Interviewer: The target is polyketide cyclase from Neomicrococcus.

Target sequence: MADVWEVISTPELLPEWNPAVSKLERQDKSKRRLVPGDRLDFVPQPPIMGSIHSATAPPAVVTEFRLERVFEWRQPQPGGGMTVRWDFEAVAAGTQVTQTVTLTGLGAKVFAETNGKPFAANFERNARMIPGLEDQARAYRQ

Starting minibinder: MKIYKKATLIISKDGYLFKMFTIEIDDDEGTFKHTWIDIYDDKELAFNLLKEAKEDGAEVEIEEVN

Designer: All the structures and binding effects discussed here are computed predictions, and none has been measured.

Interviewer: The first step is D38P. In the binder's third strand, D38 only grazes target A93 and T95. What does proline do?

Designer: It is predicted to improve binding, and this design becomes the baseline. P38 rests against target V91, A93, G94 and T95, although binder I37 and L45 lose contact with A93. The compact, uncharged ring probably suits this target loop better than a carboxylate does.

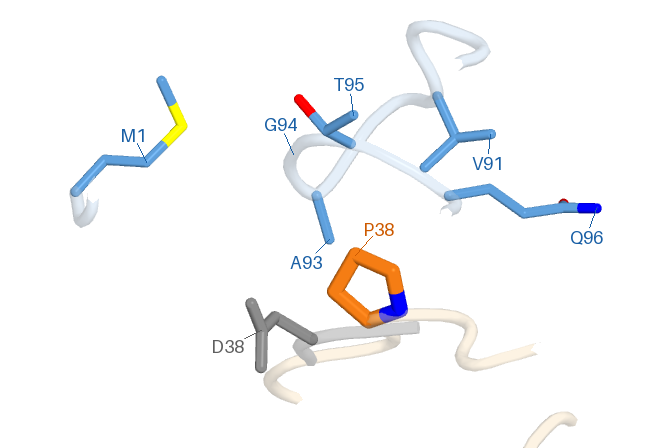
D38P beside target V91 and A93 to Q96, with the old side chain gray, the new one orange and target residues blue. Dashes in these pictures mark polar contacts in a single prediction; the description keeps to bonds found in a majority of the models.

Interviewer: Binder W36 lies against target V97, F123 and A127. What about W36F?

Designer: Predicted affinity is about the same, so the baseline keeps tryptophan. F36 retains the backbone hydrogen bond to target V97 and the packing on F123. In this setting, the smaller aromatic ring seems sufficient.

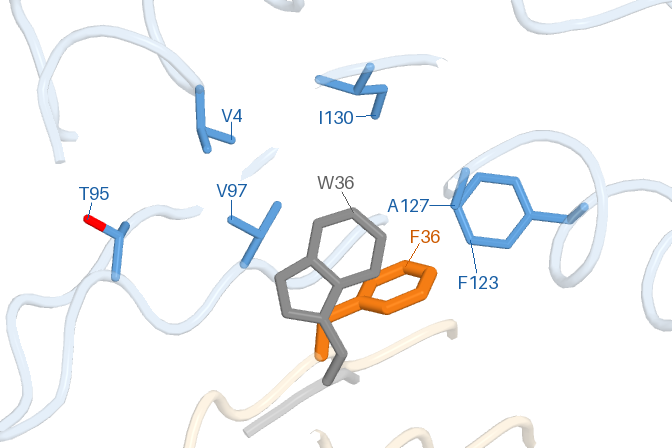
W36F among target V97, F123, A127 and I130.

Interviewer: Binder I39 makes only glancing contact with target A93. How does I39K fare?

Designer: It is expected to hurt greatly, and I39 stays. No reliable bound arrangement emerges, so contacts cannot explain the loss. A charge here might disturb the end of the binder's strand, but that is a guess.

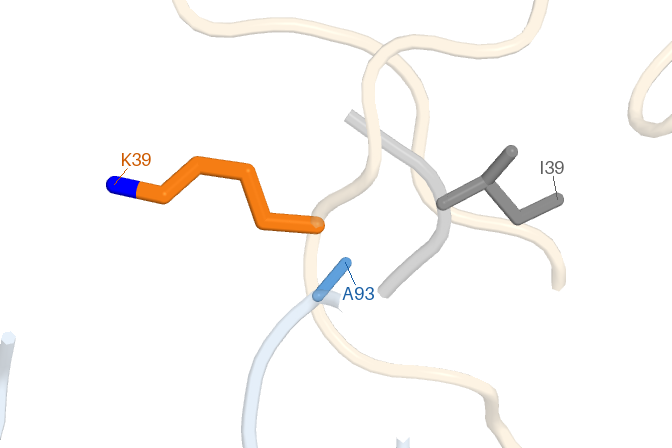
I39K near target A93, with the variant laid onto the earlier design's pose.

Interviewer: Next is P38Y+E59R. Binder P38 sits on the target loop around A93, while E59 has no lasting target contact.

Designer: The modelled interaction gets weaker, and neither is kept. Y38 reaches target V4 and P131 and hydrogen-bonds to the backbones of T95 and A127, while R59 finds no partner. Losing proline's fit on the loop may outweigh those gains, though the two replacements cannot be separated.

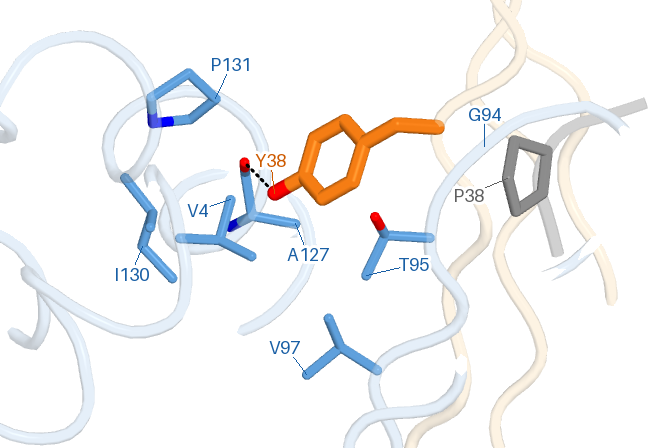
P38Y with target V4, T95, A127 and P131.

Interviewer: And I37V, where the binder's isoleucine leans on target Q96?

Designer: Predicted binding hardly changes, and the baseline stands. Valine still touches Q96, and binder K19 gains a salt bridge to target E124. Both side chains are branched and suit a strand, so the extra carbon appears dispensable.

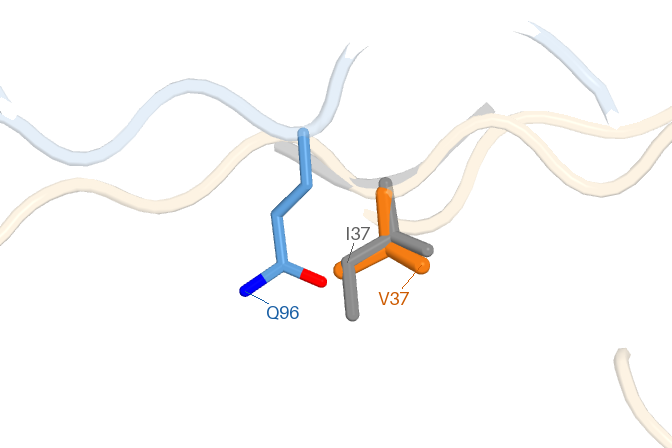
I37V next to target Q96.

Interviewer: What about F21Q+H34T? Binder F21 covers target A120, and H34 touches target Q99 and F123, with a backbone hydrogen bond to Q99.

Designer: Predicted affinity is higher, and both join the baseline. Q21 only brushes target A120 and E124, while T34 keeps the backbone bond. These lighter contacts do not explain the gain. Threonine's preference for strands may help, but neither replacement can take the credit alone.

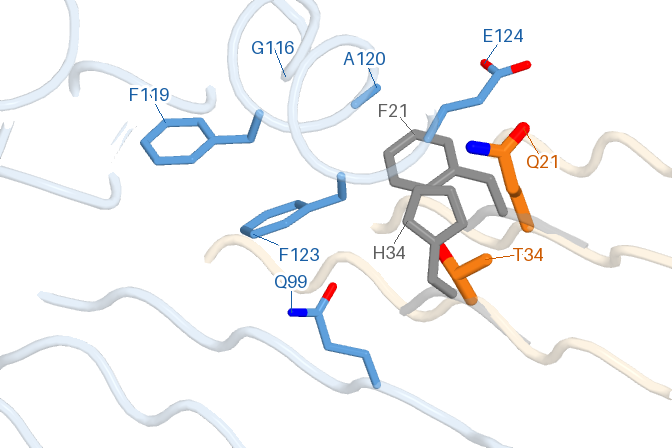
F21Q+H34T with target Q99, A120, F123 and E124.

Interviewer: Binder G30 makes a backbone hydrogen bond with target L103. What happens with G30A?

Designer: The modelled interaction gets much stronger, making this the new baseline. A30 keeps that bond and now touches target A108. Elsewhere, binder Y4 gains packing on target K117 and A120, and binder I10 on target E134, while the hydrogen bond from binder T35 to target T98 disappears. The methyl group probably fills a small gap and stiffens the backbone, which may help the whole sheet settle.

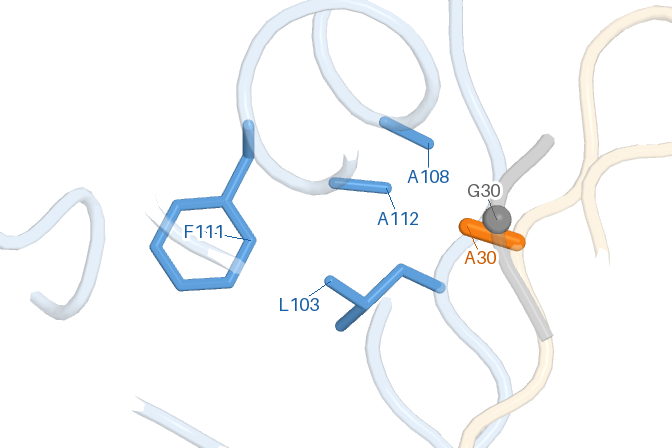
G30A amid target L103, A108, F111 and A112.

Interviewer: Then comes S12D+K19R. Binder S12 skims target A137, while K19 forms salt bridges with target E124 and E134, close to the positive R128.

Designer: This pair is predicted to impair binding severely and is dropped. D12 gains a salt bridge to target R138, but R19 bridges only to E124, and binder I10 and L17 lose their packing on E134. Losing that hold on E134 may cost more than the new bridge provides, though either replacement could be responsible.

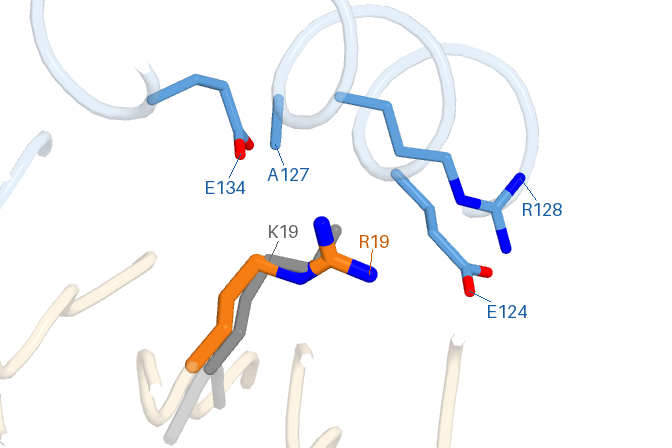
K19R near target E124, R128 and E134.

Interviewer: W36F returns on the current baseline. Binder W36 now touches target W86, V97, Q99, F123, A127 and L133, and hydrogen-bonds to E134. What happens here?

Designer: Predicted affinity is far lower, so W36 stays. F36 keeps only the backbone bond to V97 and packing on A127, and binder Y4, K6 and I10 lose contacts too. Phenylalanine is smaller and lacks the indole NH. The likely difference from the earlier, neutral result is that tryptophan is now more fully engaged, leaving more to lose.

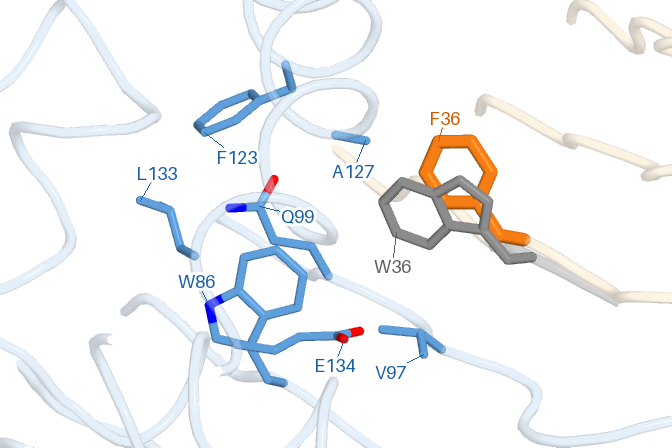
W36F with target W86, V97, Q99, F123, A127, L133 and E134.

Interviewer: What about W36F+I37R, changing that same tryptophan along with the binder isoleucine beside target Q96?

Designer: The pair is expected to hurt and is set aside. F36 touches target F123, E124 and A127 but has no hydrogen bond to E134, and R37 stays on Q96. The missing indole is the probable cause. The loss is milder than with W36F alone, perhaps because the ring keeps more packing.

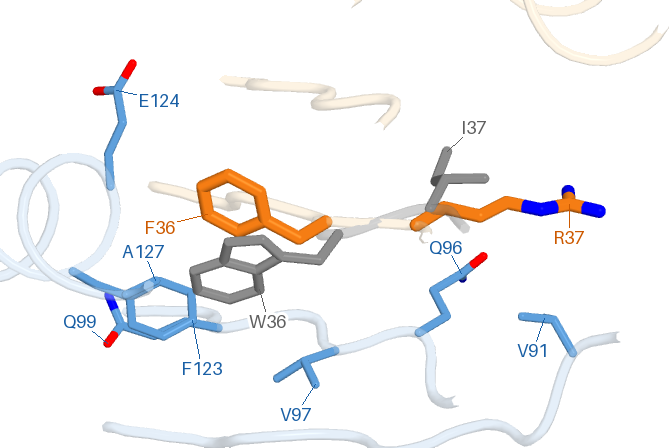
W36F+I37R beside target Q96, V97, F123, E124 and A127.

Interviewer: In I25V+I37R, binder I25 starts against target K109, A112 and E113, and I37 against Q96. What is the result?

Designer: The modelled interaction is essentially unchanged, and the baseline remains. V25 keeps only K109, R37 still meets Q96, and binder I3 picks up target E113. That contact and a restored bond from binder T35 to target T98 may offset the reduced packing.

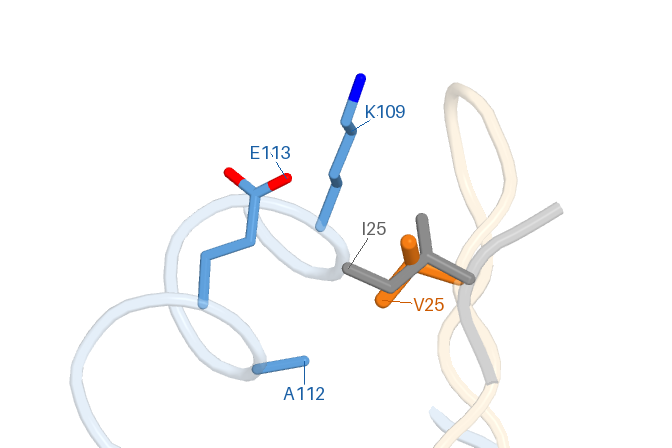
I25V facing target K109, A112 and E113.

Interviewer: Now I37R+E63I. Binder I37 touches target Q96, and binder E63 forms a salt bridge with target R128 while lying near the similarly charged E134.

Designer: Predicted affinity is lower, so neither carries forward. R37 keeps Q96, but I63 has no stable target contact, and binder Y4, Q21 and A30 each lose an interaction. Since arginine was tolerated in the preceding step, the missing salt bridge is the likelier cause.

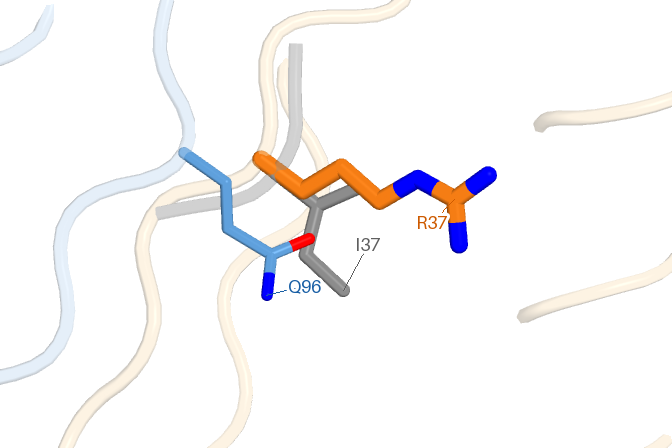
I37R alongside target Q96.

Interviewer: What does S12K do, given the binder serine's faint contact with target A137?

Designer: It is predicted to impair binding, and serine stays. K12 hydrogen-bonds to the backbone of target E134 but brings its positive charge near target R138. Binder Y4, I10 and A30 also lose packing. Repulsion and added bulk may shift the binder out of its best fit.

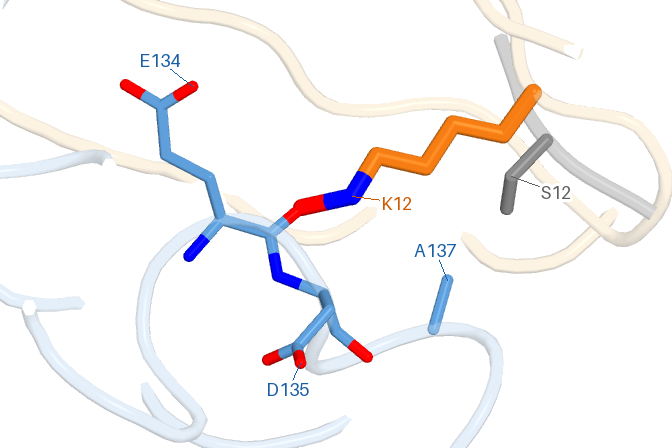
S12K near target E134, D135 and A137.

Interviewer: And D56N+E63I? D56, in the binder's helix, has no regular target partner, while E63 pairs with target R128.

Designer: The modelled interaction gets weaker, and the baseline holds. N56 makes no lasting contact, and I63 merely grazes R128. Both pairs containing E63I lose ground, which suggests that the salt bridge matters, although neither isolates it.

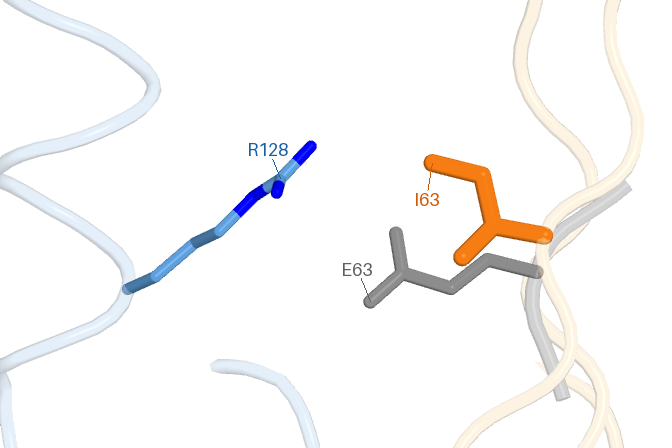
E63I beside target R128.

Interviewer: Next is K19S+I37R. Binder K19 bridges target E124 and E134, and I37 rests on Q96.

Designer: Together they are expected to hurt, and both are left out. S19 still touches E124 and R37 still touches Q96, but serine cannot form salt bridges. Binder K6 also loses its bridge to E124. Poorer charge pairing with the target's glutamates is a plausible explanation.

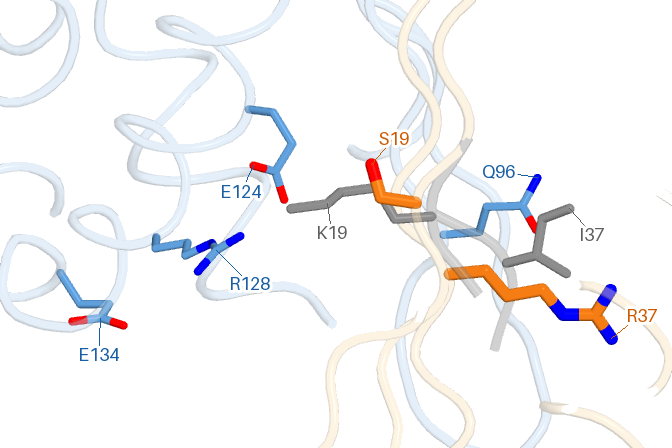
K19S+I37R with target Q96, E124, R128 and E134.

Interviewer: How about W36F+I39M? Binder W36 sits among target W86, F123, L133 and their neighbors, while I39 just reaches A93.

Designer: Predicted affinity is much lower, and the pair is discarded. F36 keeps its backbone bond but packs only against target A127, and M39 remains marginal at A93. This resembles W36F alone on the same baseline, so losing tryptophan could account for it. Methionine's own effect is unclear.

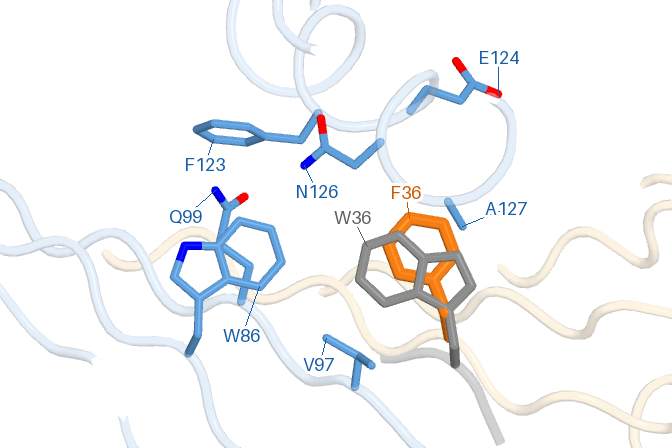
W36F surrounded by target W86, V97, Q99, F123 and A127.

Interviewer: In the binder's first strand, K6 makes a salt bridge with target E124. What follows from K6F?

Designer: The modelled interaction gets far weaker, so lysine remains. F6 lies against target K117, while binder Y4 loses both K117 and A120, and binder I10 leaves target E134. The ring removes a charge pair and may also displace the neighboring tyrosine.

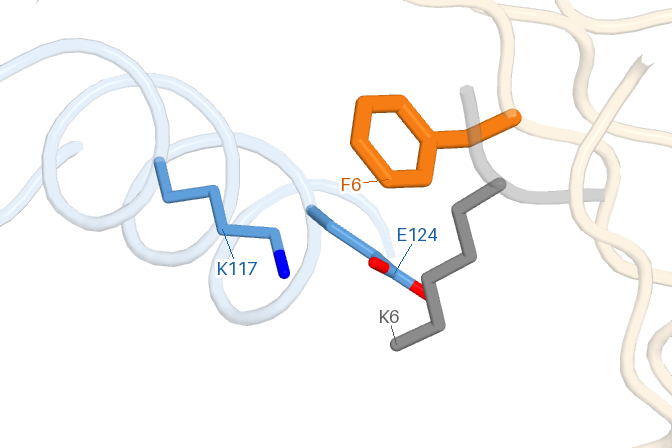
K6F with target K117 and E124.

Interviewer: What about T8S+L17Q? Binder T8 lightly touches target E124, and L17 lies against target E134.

Designer: They are predicted to impair binding sharply and are not kept. Neither new side chain holds a target contact, and binder Y4, K6 and I10 lose interactions as well. Serine favors strands less than threonine, and glutamine is more polar than leucine, so either could loosen this part of the sheet.

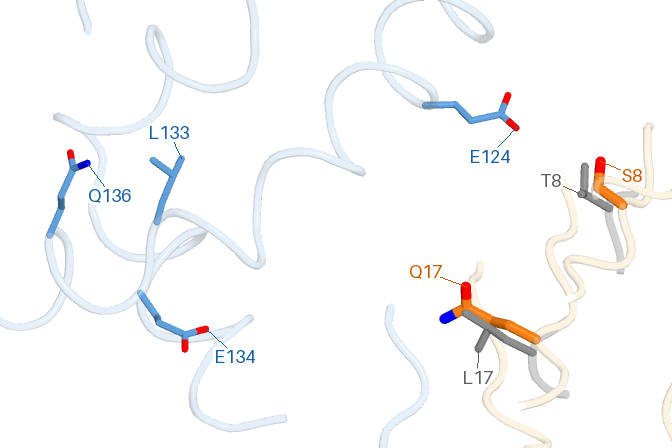
T8S+L17Q near target E124, L133, E134 and Q136.

Interviewer: Binder I23 sits over G116 in a target helix. How does I23L fare?

Designer: It is expected to hurt, and isoleucine stays. L23 still touches G116, and binder F32 gains target F123, but binder K19 loses target E124 and binder A30 loses target A108. Moving the side chain's branch point may alter how the sheet sits on the helices, even at equal size.

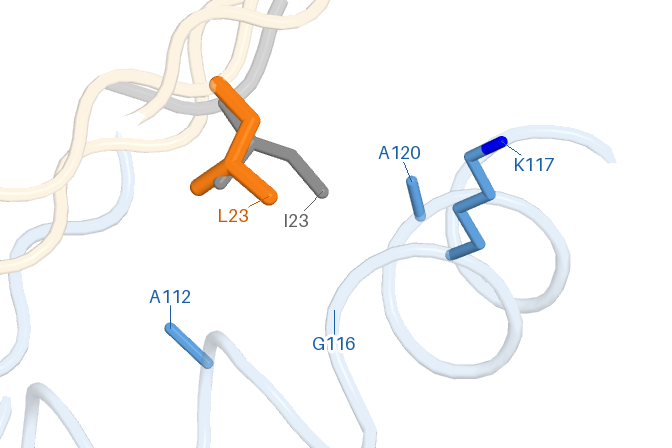
I23L facing target A112, G116, K117 and A120.

Interviewer: Which design comes out best overall?

Designer: The one carrying F21Q+G30A+H34T+D38P. Its predicted affinity is far higher than the starting design's, and its interface is modelled with confidence.

Final sequence: MKIYKKATLIISKDGYLFKMQTIEIDDDEATFKTTWIPIYDDKELAFNLLKEAKEDGAEVEIEEVN

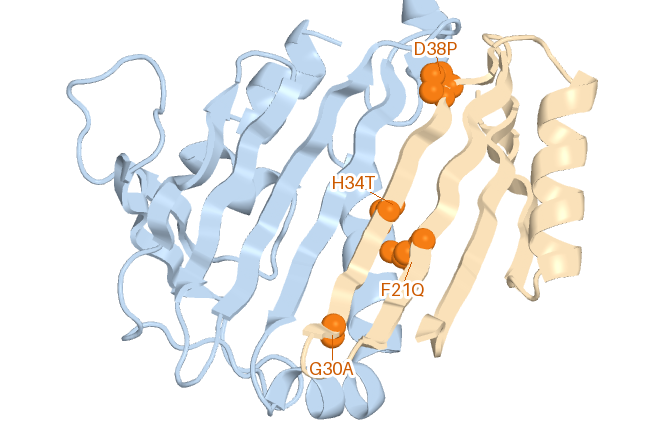
The whole final complex, with the target pale blue, the binder pale orange and side chains that differ from the start as orange spheres.

Interviewer: So what does this target want from a binder?

Designer: The predictions favor a strand that pairs with the target's own, through backbone hydrogen bonds from binder A30, F32, T34 and W36 to target L103, V101, Q99 and V97. Along that strand, they favor alanine over glycine at 30, beside target A108, and proline at 38, against the loop around target A93. At 36 they favor tryptophan, which combines broad packing with a hydrogen bond to target E134. Binder F32 also packs widely, though no step varies it, and Q21 and T34 are supported only as a pair.

Across the rest of the binder's sheet, they favor isoleucine at 23 and keeping the packing of Y4, I10 and L17. Complementary charges appear useful too, with binder K6 and K19 facing target E124, K19 also reaching E134, and binder E63 facing target R128. Binder position 37 looks tolerant, as does valine at 25 alongside R37.

The predictions argue against shrinking W36 once it is fully engaged, removing those charge pairs, or placing lysine at binder position 12 or 39. They also suggest judging each new contact by what it costs elsewhere, and rechecking a neutral replacement whenever the baseline changes.